User: The target is F-box/LRR-repeat protein 16.

Target sequence: MMRLTGALSNLTSLSLSGCSKISDEGIEVIAEHMRRLKCLDLSWCPRLTDAALEYIACDLGQLEELALDRCILVTDIGLGYLSTMVTITFLSLRWCPQIRDFGMQHICGMRNLRILFLAAPLESHCGPDIGLTAVWSLPNV

Starting binder: MSEEEFEERKKQFKKTFKNVRKEYIKNNGENFSKEEFKKDLFDVFKLLFSVIFDEDEEEVDEEFIEDMHKEVLDEYFN

The predicted pose of the binder on its target:
């Protein structure tokens, strides 16, 4: 067990994109062992819920970039957890259909956030304009 | 395990391994032997296998991990 933490604790970037079987408990293990991560890509991990985002917020205190595209089970509650992370400068939430206007209030509170990807604004885009990507550059100063 | 499932697991490991290898070199420089790299990363592969495929670590077939570990590393060192 201790030897597992030696090699893993120095990683600053990890992509698990497309790992469709990864669970919230798997993210708990990753966050516990890889506390120096600055970049984490969890895009196309459809089993992840807001619990995974809570684990990330609790343990990845150096995280700067987080991609959650196609994490279809994350909601505004998960964004609430992420909003406590002052280190995040890049957040991608394309194809996260349960992120709504209330979740955007959490985003506005993330003062260091500079890049935000969104693909699904609310109700008016349930039809043919679904899939638009919004790119935001938020002022830091 | 079917050949299709095996190849899909190998593909996912290979994708993640490129990321881990890059970070390992960044942290340890280029002054490491193939044996040191292999030893340091075996535990990483075992952990990542259990997480990526949502399997208990105790039920992980270590021979399977060693075979995948060897095959992936041979691609990058030979």
């Amino acid at each position: 067990m201790m030897r597992l933490t030696g090699a893993l604790s120095n990683l600053t970037s990890l992509s698990l994109s497309g790992c469709s079987k990864i669970s919230d408990e798997g993210i708990e293990v990753i966050a516990e062992h890889m506390r120096r991560l600055k970049c984490l890509d969890l895009s196309w991990c459809p089993r992840l819920t807001d619990a995974a985002l809570e684990y990330i917020a609790c343990d990845l205190g150096q995280l700067e970039e987080l991609a959650l595209d196609r994490c279809i089970l994350v909601t505004d509650i998960g964004l609430g957890y992420l909003s406590t992370m002052v280190t995040i400068t890049f957040l991608s939430l394309r194809w996260c259909p349960q992120i709504r206007d209330f979740g955007m209030q959490h985003i506005c509170g993330m003062r260091n956030l500079r890049i935000l990807f969104l693909a699904a604004p609310l109700e008016s885009h349930c039809g043919p304009d679904i899939g638009l990507t919004a790119v935001w550059s938020l002022p830091n100063v | 395990m079917s050949e299709e499932e095996f190849e899909e697991r190998k593909k996912q490991f290979k994708k993640t391994f490129k990321n881990v290898r890059k970070e390992y070199i960044k942290n340890n420089g280029e002054n490491f032997s193939k044996e040191e790299f292999k030893k340091d990363l075996f535990d990483v592969f075992k952990l990542l296998f259990s997480v990526i495929f949502d399997e208990d670590e105790e039920e992980v077939d270590e021979e399977f991990i060693e075979d995948m570990h060897k095959e992936v590393l041979d691609e990058y060192f030979n």

Reply: All structures and binding effects here are computed estimates, untested by experiment.

User: The binder's Leu41, in helix 2, has no steady target contact. Is the Leu41 to Met mutant predicted to bind less well than the starting design?

Reply: Yes, less well, and it cannot be placed reliably on the target. Contacts don't explain this; leucine may support the binder's own fold.

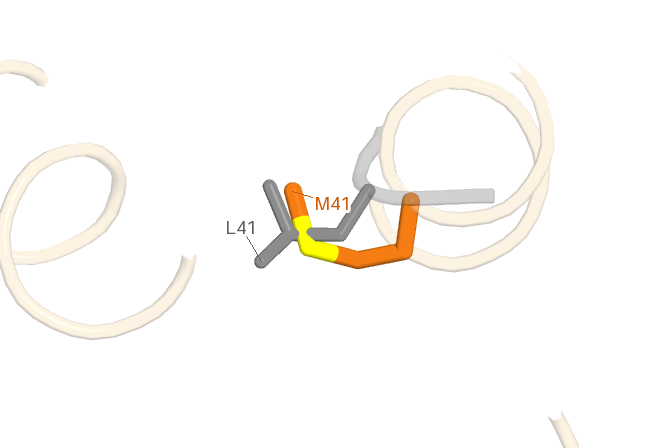
Leu41 to Met, with no target residue close enough to draw; close-ups show old side chains gray, new ones orange and target residues blue. In every panel, a dashed line is a polar contact in that particular model; some don't hold up in repeat predictions, and the text doesn't count them.

User: In helix 1, binder Asn19 hydrogen-bonds to the backbone of target Ser13 and Ser15 and rests against Leu14. Does Asn19 to Ser make the modeled binder less sticky?

Reply: No, about equally sticky. Serine only grazes target Leu14 and Ser15, so those bonds seem dispensable. The starting design remains the incumbent.

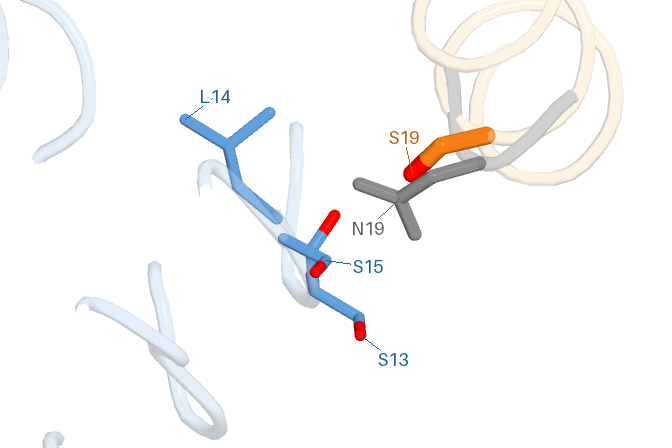
Asn19 to Ser beside target Ser13, Leu14 and Ser15.

User: Helix 2's Asp40 and Phe53 brush target Ala7 and Lys21, respectively. Describe the change in predicted affinity from Asp40 to Glu with Phe53 to Leu.

Reply: Predicted affinity falls. Both light contacts persist. Binder Gln12 gains a bond to target Gly18, while binder Asn19 loses hold of target Ser13 and Leu14. Neither mutation can be singled out.

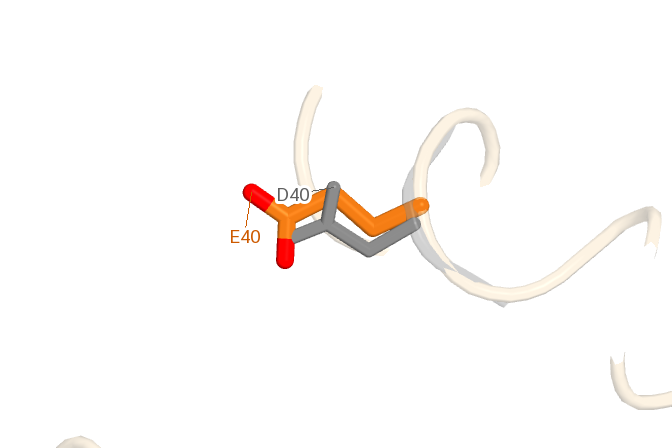
Asp40 to Glu, with no target residue near enough to show.

User: Binder Leu47 lies against target Val29. In the loop beyond, Asp54 hydrogen-bonds to target Ser23, and binder Glu57 has no lasting partner. Is predicted binding diminished by Leu47 to Ala, Asp54 to Asn and Glu57 to Asp?

Reply: Yes, diminished. None of the replacements holds a target contact. Losing both hydrophobic packing and a hydrogen bond probably costs something, though their shares are unknown.

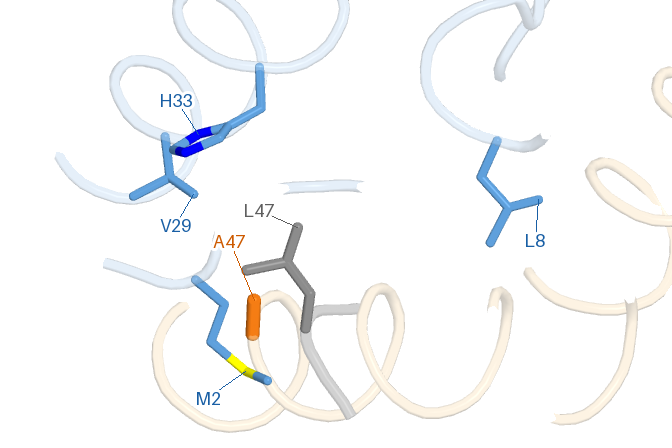
Leu47 to Ala near target Leu8, Val29 and His33.

User: Binder Thr16 skims target Leu14 through Leu16. Binder Glu23 packs along target Leu11 through Ser13 and hydrogen-bonds to Thr12, while binder Glu55 makes no steady contact. Tell me plainly whether Thr16 to Ala, Glu23 to Asp and Glu55 to Ile help or harm predicted binding.

Reply: They harm it. No dependable binding arrangement emerges, leaving the responsible mutation unclear.

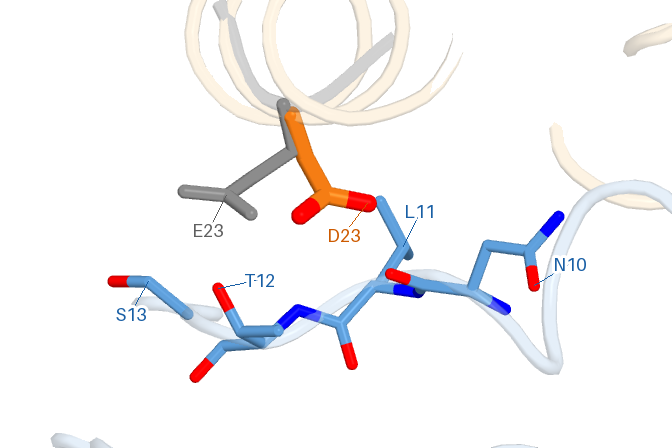
Glu23 to Asp, overlaid on the incumbent's pose, beside target Asn10 through Ser13.

User: In helix 1, Arg9 has no steady partner, Gln12 grazes target Gly18, and binder Asn19 bonds to the backbone of target Ser13 and Ser15. With Arg9 to Gln, Gln12 to Asn and Asn19 to Ser, is predicted binding weaker than the incumbent's?

Reply: No, it is stronger, and this mutant becomes the incumbent. Gln9 and Asn12 hydrogen-bond to the target's Gly18 backbone, and Gln9 also engages target Cys19 and Ser20. Ser19 holds no contact. Binder Thr16 gains a backbone bond to target Ser15, though binder Lys15 and Asp54 lose bonds. Since Ser19 alone was neutral, the amides fitting this target loop probably explain the gain.

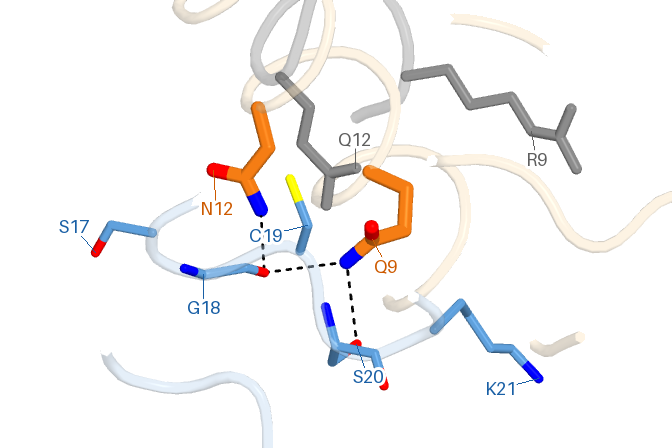
Arg9 to Gln and Gln12 to Asn along target Ser17 through Lys21.

User: Binder Glu5 now forms a salt bridge with target Lys21, and binder Asp43 sits against target Leu4. Do Glu5 to Arg and Asp43 to Arg make the modeled binder less sticky?

Reply: Yes, much less, with no reliable placement. Arg5 could repel the target's lysine, but the charge reversals aren't tested separately.

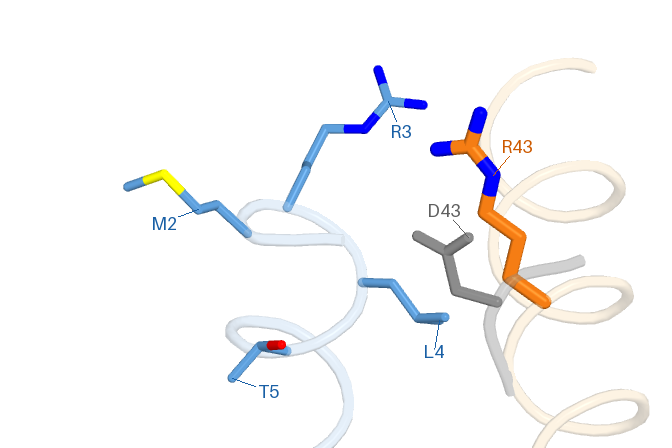
Asp43 to Arg near target Met2 through Thr5.

User: Binder Asp40 now rests on target Ala7, and binder Asp54 brushes target Lys21 and Arg47. How does predicted affinity change with Asp40 to Pro and Asp54 to Leu?

Reply: It falls sharply, and the complex becomes uncertain. Proline may distort helix 2, while leucine removes a negative charge near positive target residues. Either could matter.

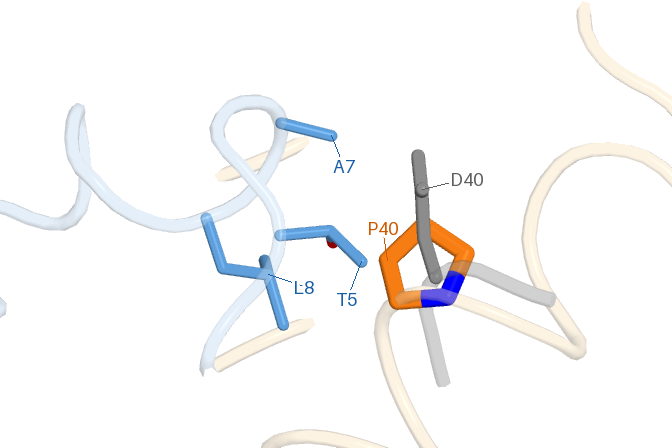
Asp40 to Pro near target Thr5, Ala7 and Leu8.

User: Binder Glu23 touches target Leu11 and hydrogen-bonds to Thr12; binder Asn27 just reaches target Asn10. Is predicted binding diminished by Glu23 to Leu with Asn27 to Arg?

Reply: Yes, greatly, and no trustworthy pose appears. Leucine's side chain cannot make glutamate's hydrogen bonds, though the bulky arginine may contribute too.

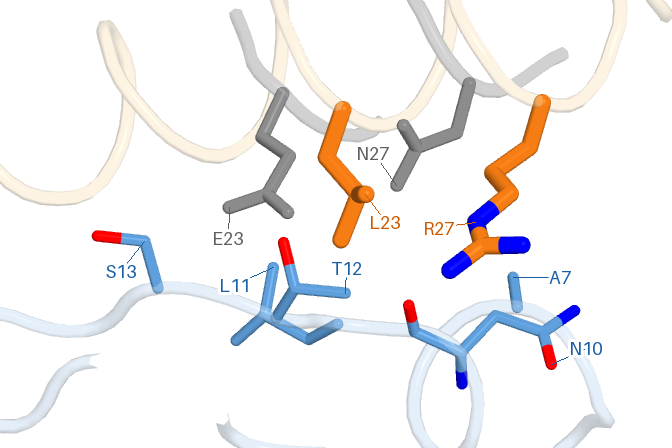
Glu23 to Leu and Asn27 to Arg, overlaid on the incumbent's pose, near target Asn10 through Ser13.

User: Binder Glu23 bonds to target Thr12, and binder Lys46 lies against target Met2. Plainly, does Glu23 to Leu with Lys46 to Leu help or harm predicted binding?

Reply: It harms it badly, again leaving the pose unresolved. Both mutants carrying Leu23 fare poorly, suggesting this position needs a hydrogen-bonding side chain, although neither isolates it.

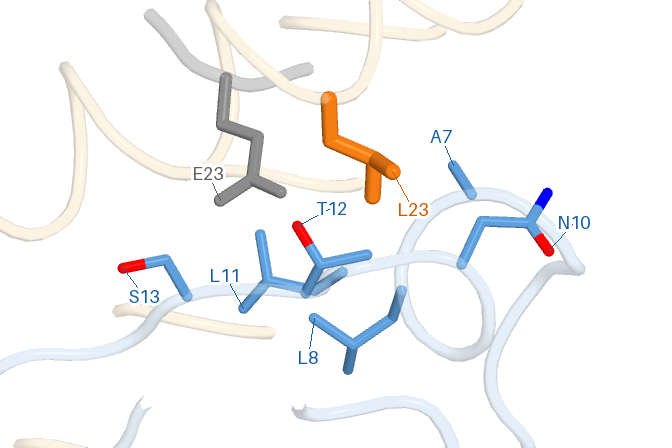
Glu23 to Leu, overlaid on the incumbent's pose, near target Leu11, Thr12 and Ser13.

User: Binder Asn12 hydrogen-bonds to the target's Gly18 backbone. Is the Asn12 to Ser mutant expected to bind less well than the incumbent?

Reply: Yes, less well. Serine merely skims target Ser17 through Cys19. It seems too short for the bond, while the original glutamine, which only grazed Gly18, may have been too long.

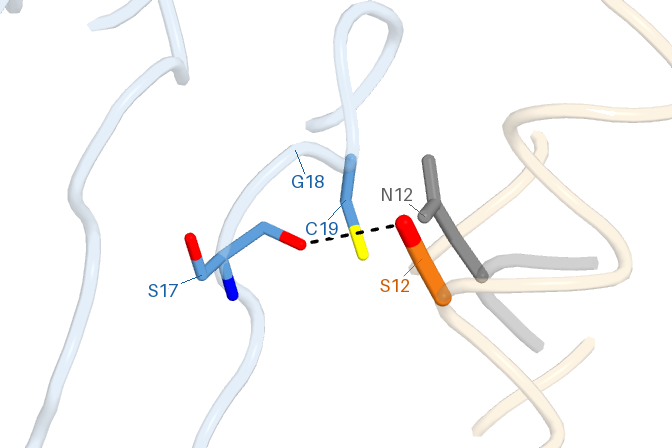
Asn12 to Ser beside target Ser17, Gly18 and Cys19.

User: Binder Asn27, in helix 1, only brushes target Asn10. Does Asn27 to Gln make the modeled binder less sticky?

Reply: No, stickier, making this the incumbent. Gln27 packs against target Asn10 and hydrogen-bonds to its backbone, probably thanks to its extra reach. Elsewhere, binder Asn12 gains packing with target Cys19, while binder Tyr24 and Asp40 leave target Ala7.

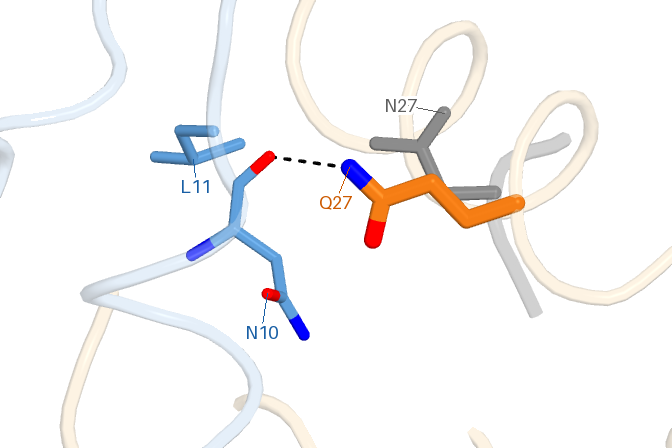
Asn27 to Gln beside target Asn10 and Leu11.

User: Binder Glu23 contacts target Leu11 and bonds to Thr12; binder Lys38 has no steady target partner. Describe the change in predicted affinity from Glu23 to Asp with Lys38 to Arg.

Reply: Predicted affinity rises, and both mutations are kept. Asp23 nestles along target Leu11 through Ser13, bonding to the Thr12 side chain and the backbone of Thr12 and Ser13. Binder Ser19 gains a bond to target Ser15, and binder Leu48 meets target Met34. Arg38 stays unengaged, so the shorter acid's fit is the likelier cause. Its earlier poor showing may reflect different accompanying mutations or surroundings.

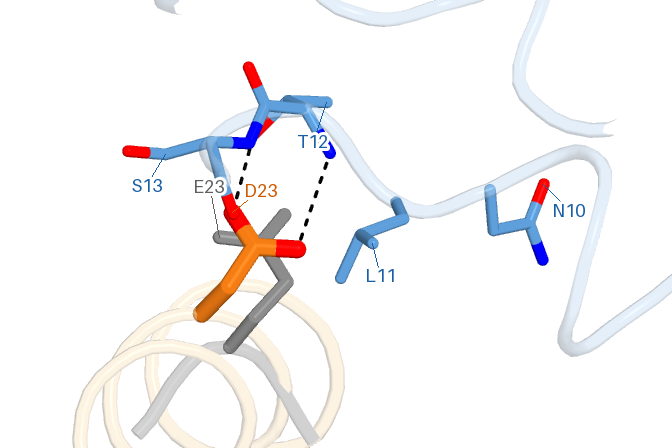
Glu23 to Asp beside target Asn10 through Ser13.

User: Binder Val20 sits against target Leu11, while the binder's loop residue Glu55 holds no contact. Is predicted binding diminished by Val20 to Ala with Glu55 to Val?

Reply: Yes, diminished. Ala20 scarcely reaches target Leu11, and Val55 finds no partner. Lost hydrophobic packing is plausible, but a hydrophobic residue in the loop may also be unfavorable.

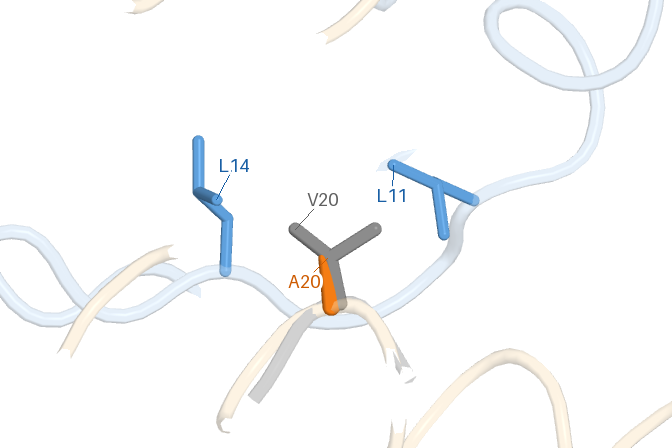
Val20 to Ala near target Leu11 and Leu14.

User: Binder Leu41 now grazes target Ala7. Tell me plainly whether Leu41 to Met helps or harms this incumbent's predicted binding.

Reply: It harms it greatly. Methionine still grazes Ala7, and binder Leu47 gains target Leu8, but the new contacts of binder Ser19 and Leu48 vanish. Methionine fares poorly in both backgrounds, perhaps by altering how the binder's helices sit together.

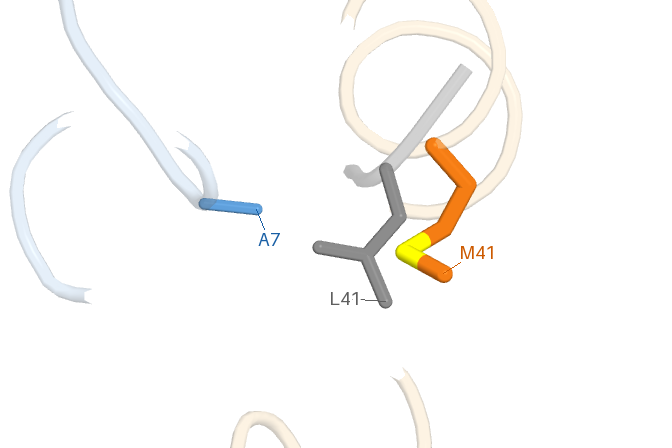
Leu41 to Met near target Ala7.

User: Binder Glu8 brushes target Gly18, and helix 2's Val51 packs against target Ile22, Gly26 and Ile30. With Glu8 to Ala and Val51 to Ala, is predicted binding weaker than the incumbent's?

Reply: Yes, far weaker. Ala8 makes no steady contact, and Ala51 loses target Ile22. Despite gains elsewhere, binder Gln9 and Asn12 lose bonds to target Ser20 and Gly18. An underfilled hydrophobic patch may be responsible, though neither mutation is isolated.

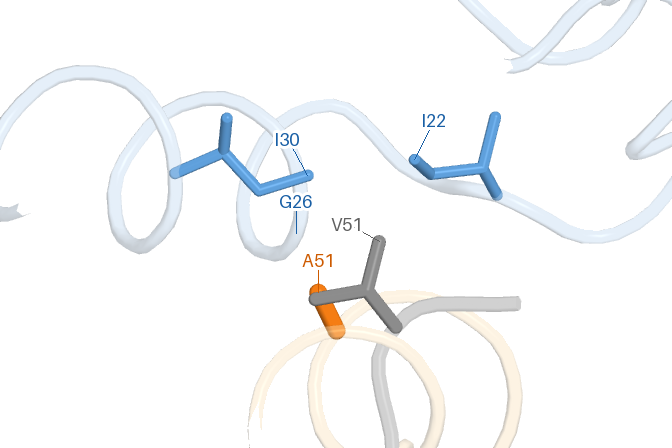
Val51 to Ala among target Ile22, Gly26 and Ile30.

User: Binder Ile52, in helix 2, rests against target Leu16 and Cys19. Does Ile52 to Val make the modeled binder less sticky?

Reply: Yes, less sticky. Valine keeps target Cys19 but loses Leu16, suggesting that isoleucine's extra carbon fills useful space.

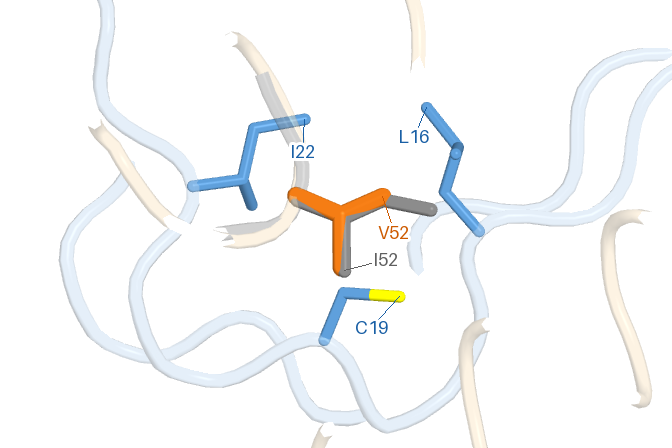
Ile52 to Val near target Leu16, Cys19 and Ile22.

User: Which design comes out best, and what does this target want?

Reply: The best carries Arg9 to Gln, Gln12 to Asn, Asn19 to Ser, Glu23 to Asp, Asn27 to Gln and Lys38 to Arg. It is predicted to bind far better than the start, with a confidently modeled interface.

Its sequence: MSEEEFEEQKKNFKKTFKSVRKDYIKQNGENFSKEEFRKDLFDVFKLLFSVIFDEDEEEVDEEFIEDMHKEVLDEYFN

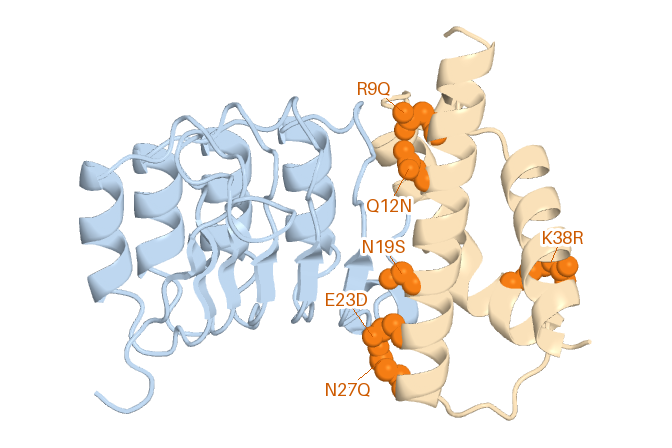
The final complex, target pale blue and binder pale orange, with side chains that differ from the start as orange spheres.

The predictions favor polar side chains of the right length along binder helix 1, bonding largely to target backbone: Gln9 and Asn12 at the target's Gly18 to Ser20 loop, Thr16 at target Ser15, Asp23 at target Thr12 and Ser13, and Gln27 at target Asn10. Binder position 19 tolerates asparagine or serine.

They also favor full-sized hydrophobic side chains, mainly on helix 2: Val44 against target Ala7 and Leu8, Leu47 against Val29 and His33, Leu48 against Leu14 and Met34, Val51 against Ile22, Gly26 and Ile30, and Ile52 against Leu16 and Cys19. Binder Val20 covers target Leu11, and binder Asp54 forms a salt bridge with target Arg47.

The clearest things to avoid in the binder are Met41, Ser12 and Val52. Combined mutations also argue, less certainly, against Leu23, proline in helix 2, alanine at hydrophobic contacts, and replacing the acids near the target's Lys21 and Arg47.